MoaE from Aggregatilinea is a protein of molybdenum cofactor biosynthesis. The site in play spans parts of two helices, the strands beside them and the loops in between.

Target sequence: MGRWVTEDPLLLDPLLLETEDDASGALIVFIGTVRNENDGRPVDGMTYEAHVSLAEKTLADLEAEVVAKFDVRVCRILHRIGALKLGEASVIIVVRGGHRAPAYDASRYAIDELKQRVPIWKEEHYIDGESRYLDGVPLRRKDEAKS

Starting minibinder, 94 residues long: GEELYEYRREVAGGEIFSLVFRRKPDPDKPDEAAEEAVRAIREKEEIDEDEAVFIAMRAVAGASDEGLRRFLRRFIRKFPKISALARYYLAHLR

The two are predicted to dock like this:
């Protein structure tokens, strides 16, 4: 595990300490957490998988891009992988800058780009258990009309 | 019966994008995994290239960096107009 990807529970306070910046007057934090449902279906957990080496490199690149693109001073991203329970944090993004508007914009950009390009994948654990359409697993046999 | 391997992702606007593989890709055999990904993508009538690349990368998530480079290069060769995402990943695997 490295600076951007971990199997350990995420803690906000160490990230706030790491990113302290007297020149910044705005702090925006995004925390993604495991919800108890997805598309109306009950969920009791989630597993995140990653290509760890590439995820670390692309997260580092995203942090640098955010600071270069927006008028902010810090973008720090930490993503958890492995099995997570309800309410646990999967990702924390800390943005610090001089003013609130660019900090909000930077935080939104960081999470949106993370979800589109960082090679981290999630798998919901549905309580009803009626299908195994999780990424890369066999589906239940369906009617021949589908094939 | 025949087993199918469906890789799914919800995209912007709530639409589900998926690729269906006829056999489980093997991250230790990147050329074969790339051929299966190419076949799955070719069978789609409409394709979002970034979503296709993102989902196909899931199939080889356990591959080494060298394996991923082989996968991505073969993928790009078969789809010369492939999205910026595949080239982005390759640039970070040098």

At the outset, the binder's first strand runs along target residues D135 to L139, and its second helix covers target W121. Its third and fourth helices meet the target's H51 to D61 stretch, with the fourth also reaching target R117 and P119. Each mutant is built from and compared with the parent, the best binder so far. All structures and binding effects here come from computation, not lab measurement.

The binder with Y to W at position 5, K to S at position 24 and L to Y at position 85 is predicted to bind far less avidly than the parent. Binder Y5 rests on target P138 and binder L85 on target R117, while binder K24 has no steady partner. The mutant cannot be placed reliably. Larger rings may fit poorly, but no single mutation can be blamed.

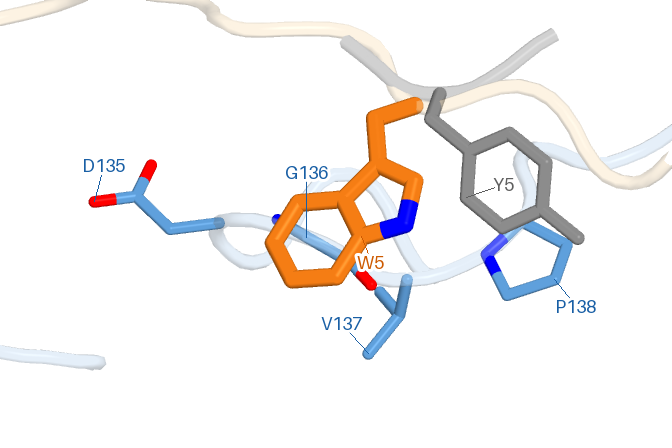
Y to W at position 5, overlaid on the parent's pose, with the old side chain gray, the new one orange and target D135 to P138 blue. Throughout, dashed lines are the polar contacts of just the one model drawn; the discussion ignores those that don't recur across predictions.

With E to G at position 46, the binder's modelled hold is about the same. Neither residue makes a lasting target contact from this loop, and the parent stays.

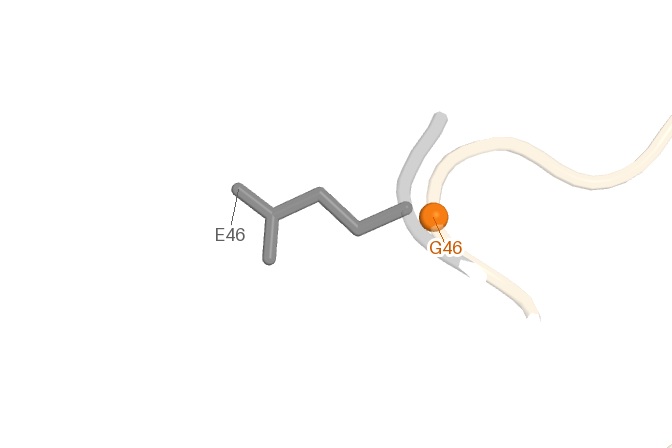
E to G at position 46, with no target residue near enough to draw.

Once F becomes L at position 54, the binder is expected to grip more loosely. In the second helix, phenylalanine lies against target Q116 and W121. Leucine keeps the backbone hydrogen bond to W121 but leans on target R117 and P119 instead. The pose shifts, making some contacts and breaking others, and the gains apparently fail to cover the losses.

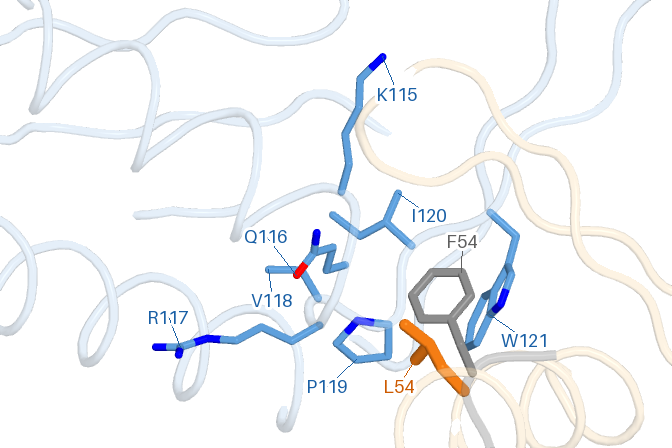
F to L at position 54, beside target K115 to W121.

If I had to sum up the prediction for D to G at position 65, it'd be much worse. This third-helix aspartate hydrogen-bonds to target S53 and forms a salt bridge with target K57. Glycine can do neither with a side chain and may also loosen the helix, which could explain why no dependable complex emerges.

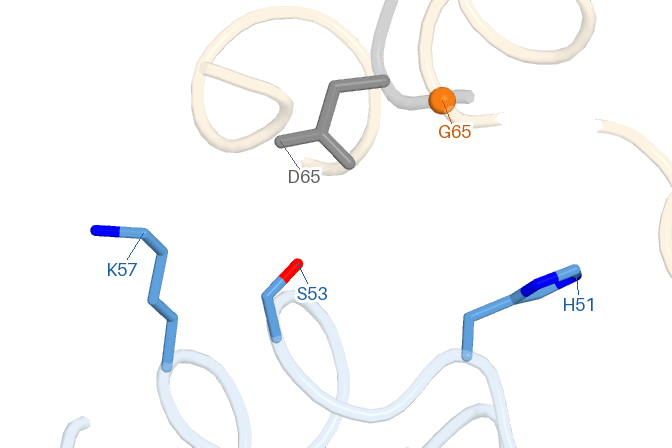
D to G at position 65, near target H51, S53 and K57.

The binder with E to W at position 6, L to K at position 68 and L to W at position 93 should, by prediction, bind far less avidly. The original residues touch target L139, H51 and L54, respectively, while the mutant's placement is uncertain. Added bulk or charge could disturb any of those contacts.

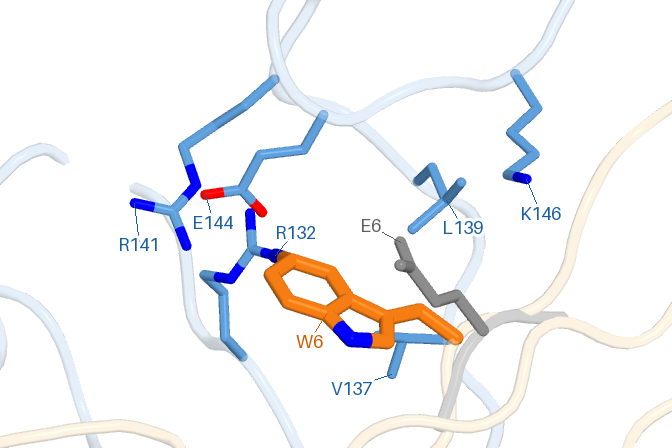
E to W at position 6, near target V137, L139 and R141.

With A to S at position 63, D to P at position 65 and Y to L at position 89, the computed hold is far weaker. In the parent, the backbone of A63 bonds to target H51, and Y89 nestles against target L54, R117 and P119 while bonding to R117's backbone. The mutant has no clear docking position. Losing the polar groups of binder D65 and Y89 is a plausible cause.

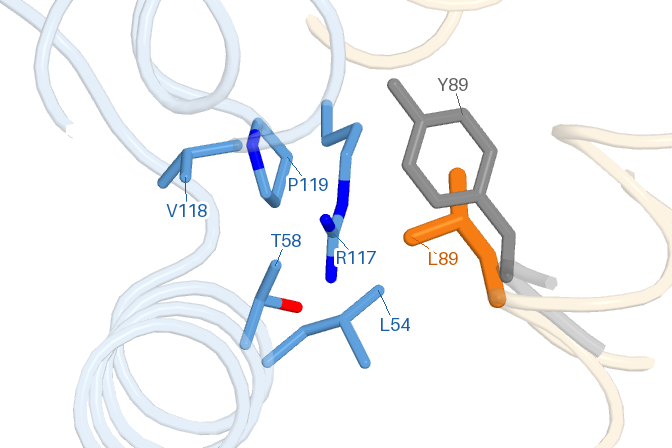
Y to L at position 89, among target L54, R117 and P119.

Once F becomes R at position 54, A becomes M at position 61 and R becomes E at position 73, the binder is predicted to grip far more tightly. Binder R54 gives up the ring's packing on target W121 but keeps the backbone bond, and adds hydrogen bonds to target Q116's side chain and backbone. Where binder A61 touched only W121, the longer M61 also spreads over target E49, A50 and H51. Position 73 has no steady contact either way.

Nearby, binder M57 takes over from A63 in bonding to target H51, and binder R58 loses a salt bridge with target E49. The new contacts at 54 and 61 probably drive the gain, though neither is isolated. All three mutations pass into the new parent.

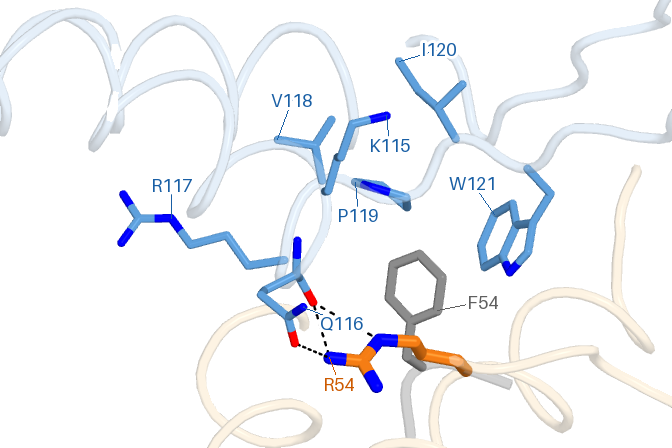
F to R at position 54, beside target Q116 and W121.

My summary of the prediction for E to P at position 45, E to Y at position 49 and H to W at position 92 would be much worse. The first two positions have no steady target contact before or after, and tryptophan keeps histidine's contacts with target K57, T58 and D61. Binder Y88 loses a hydrogen bond to target R117, but that hardly explains so large a drop.

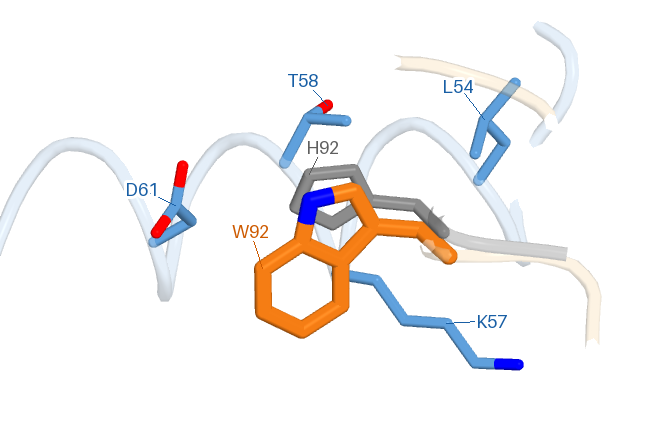
H to W at position 92, facing target L54, K57, T58 and D61.

The binder with M to E at position 61 is expected to bind far less avidly. Glutamate touches and hydrogen-bonds to target W121 but abandons target E49, A50 and H51, while binder R54 and M57 each lose a contact with W121. This patch seems to prefer a long nonpolar side chain to a negative charge near the target's own glutamate.

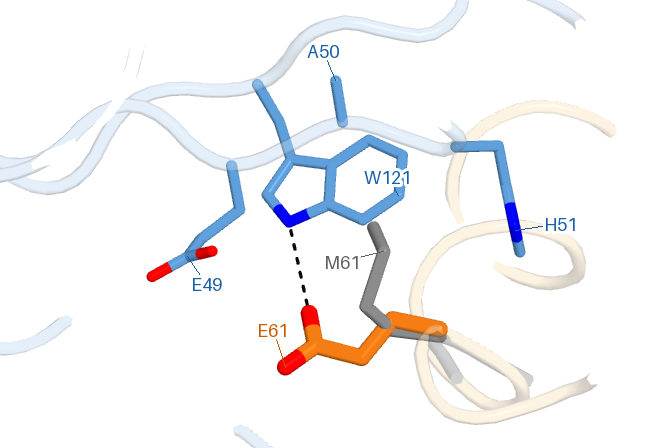
M to E at position 61, beside target E49, A50, H51 and W121.

With H to W at position 92 alone, the predicted hold is essentially unchanged. Both rings lie on target K57, T58 and D61, with the same backbone bond to K57, so the extra bulk seems to add little. The parent keeps histidine.

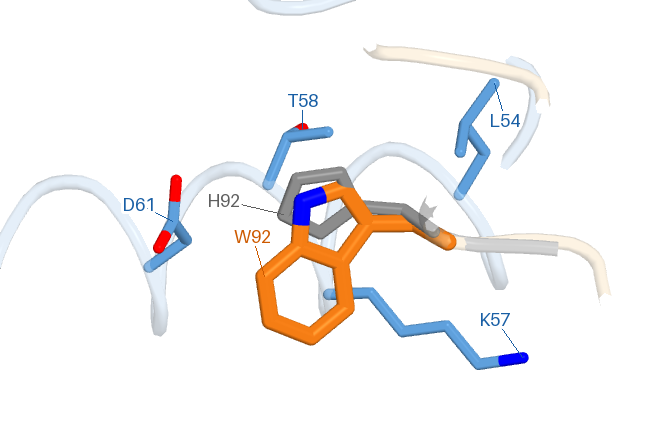
H to W at position 92, against target K57, T58 and D61.

Once E becomes P at position 45, the modelled binder grips more tightly, and this mutant becomes the parent. Contacts don't explain it, since neither residue steadily touches the target, but proline may stiffen the loop in a useful shape. Neither this mutation nor the tryptophan at 92 hurts alone, so the earlier triple's drop may stem from tyrosine at binder position 49, or from the combination.

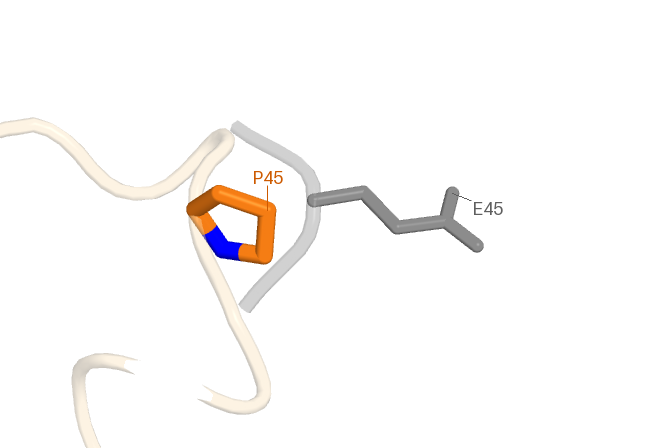
E to P at position 45, with no target residue within drawing range.

For R to F at position 8 with R to M at positions 54 and 58, the computed verdict is much worse. Binder R8 has no stable partner in this parent, but R54 bonds to target Q116 and R58 lies on target W121. No reliable bound arrangement appears. Methionine cannot reproduce arginine's side-chain hydrogen bonds, making position 54 a reasonable but unproven suspect.

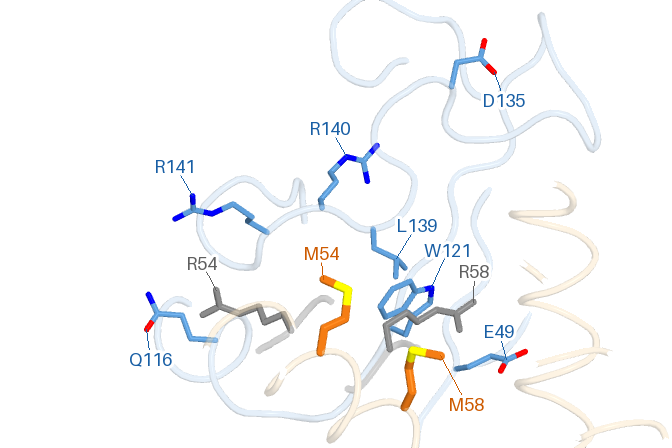
R to M at positions 54 and 58, near target E49, Q116, W121 and D135.

The binder with Y to F at position 89 is predicted to bind far less avidly. Only a hydroxyl disappears, yet the mutant no longer docks convincingly. That suggests the tyrosine's hydrogen bond to the backbone of target R117 anchors the fourth helix in a way the ring alone cannot.

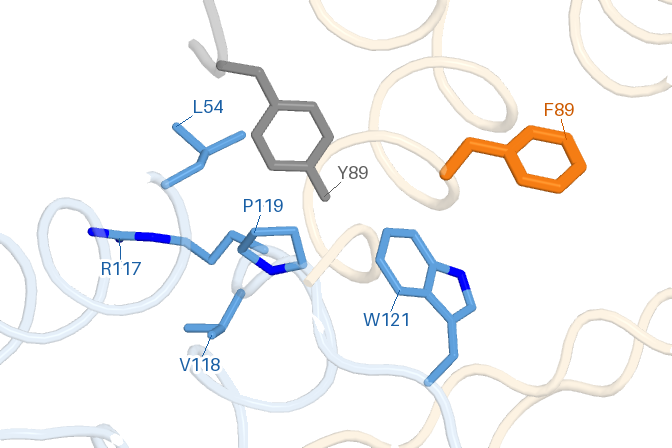
Y to F at position 89, overlaid on the parent's pose, near target L54, R117 and P119.

With R to E at position 54, Y to F at position 88 and H to Q at position 92, the modelled hold is far weaker. Binder E54 bonds to target W121 but loses Q116 entirely. Binder F88 still rests on target T58 and R117, without tyrosine's hydrogen bonds to D61 and R117, and binder Q92 trades target T58 for L54. The missing hydrogen bonds are the likeliest cost.

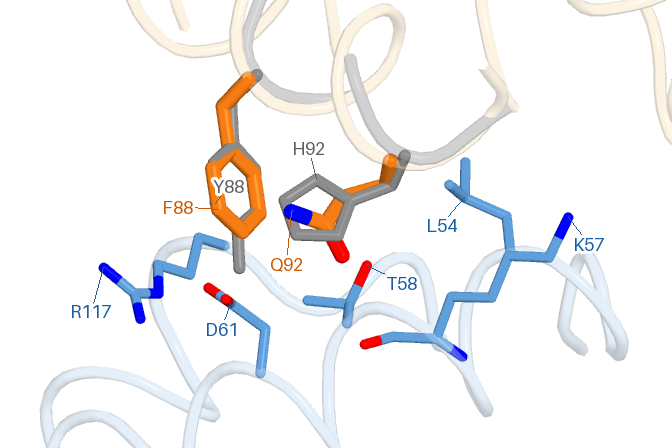
H to Q at position 92 and Y to F at position 88, facing target K57, T58, D61 and R117.

Once R becomes K at position 58, the binder is expected to grip about as tightly as the parent. Lysine stays against target W121 and adds a salt bridge to target D135, perhaps too exposed to water to matter much. Arginine remains.

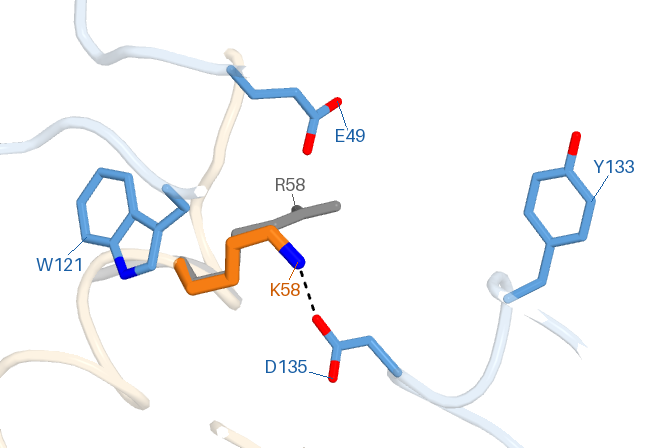
R to K at position 58, beside target W121 and D135.

If I had to sum up the prediction for E to D at position 10, V to L at position 60 and Y to F at position 88 in a word, it'd be worse. The shorter binder D10 escapes the like charges of target D39 and E124 but loses a hydrogen bond to target Y126. Position 60 only grazes target H51 either way, and binder F88 again lacks the bonds to target D61 and R117. The loss at either 10 or 88 could be responsible.

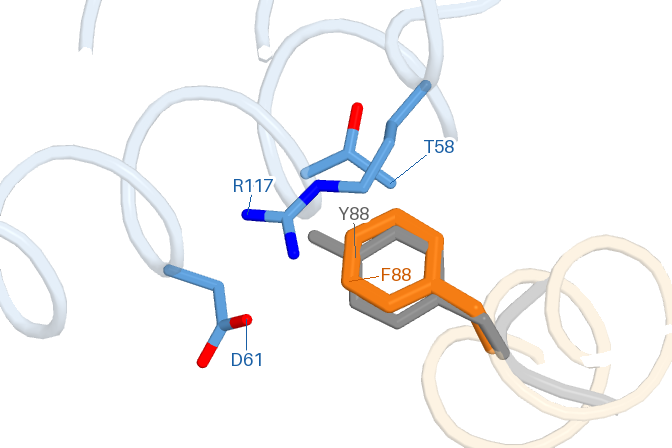
Y to F at position 88, beside target T58, D61 and R117.

The binder with Y to M at position 89 is computed to bind far less avidly, and finds no trustworthy placement. Methionine lacks both the ring that fits against target L54, R117 and P119 and the hydroxyl that reaches R117's backbone. The leucine and phenylalanine tried here lack that hydroxyl too, which points to it as the common cause.

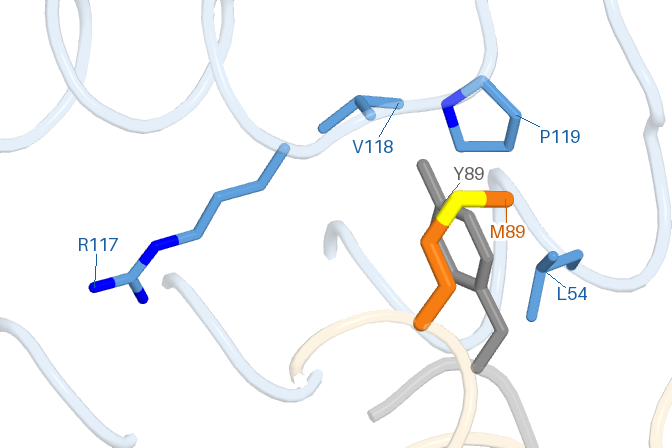
Y to M at position 89, among target L54, R117, V118 and P119.

The best design overall carries E to P at position 45, F to R at position 54, A to M at position 61 and R to E at position 73. It is predicted to bind far better than the starting binder, with a confidently modelled interface.

Final sequence: GEELYEYRREVAGGEIFSLVFRRKPDPDKPDEAAEEAVRAIREKPEIDEDEAVRIAMRAVMGASDEGLRRFLERFIRKFPKISALARYYLAHLR

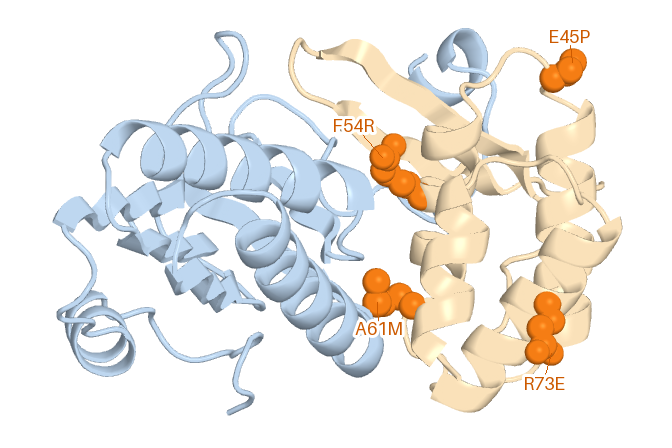
The final complex, with the target pale blue, the binder pale orange and the mutated side chains as orange spheres.

So what does this target want? Around target W121, the predictions favor a long hydrogen-bond donor at binder position 54, arginine, to reach target Q116, and a long nonpolar residue at 61, methionine, to cover target E49 to H51. They favor tyrosine at 89 for the backbone of target R117, aspartate at 65 for target S53, and probably tyrosine at 88 for target D61 and R117. The binder's first strand stays paired with target V137 and L139, and proline at 45 helps without direct contact.

There is room for arginine or lysine at binder position 58, and for histidine or tryptophan at 92. The predictions argue against leucine at 54, glutamate at 61, glycine at 65 and giving up the hydroxyl at 89, even when the ring is kept.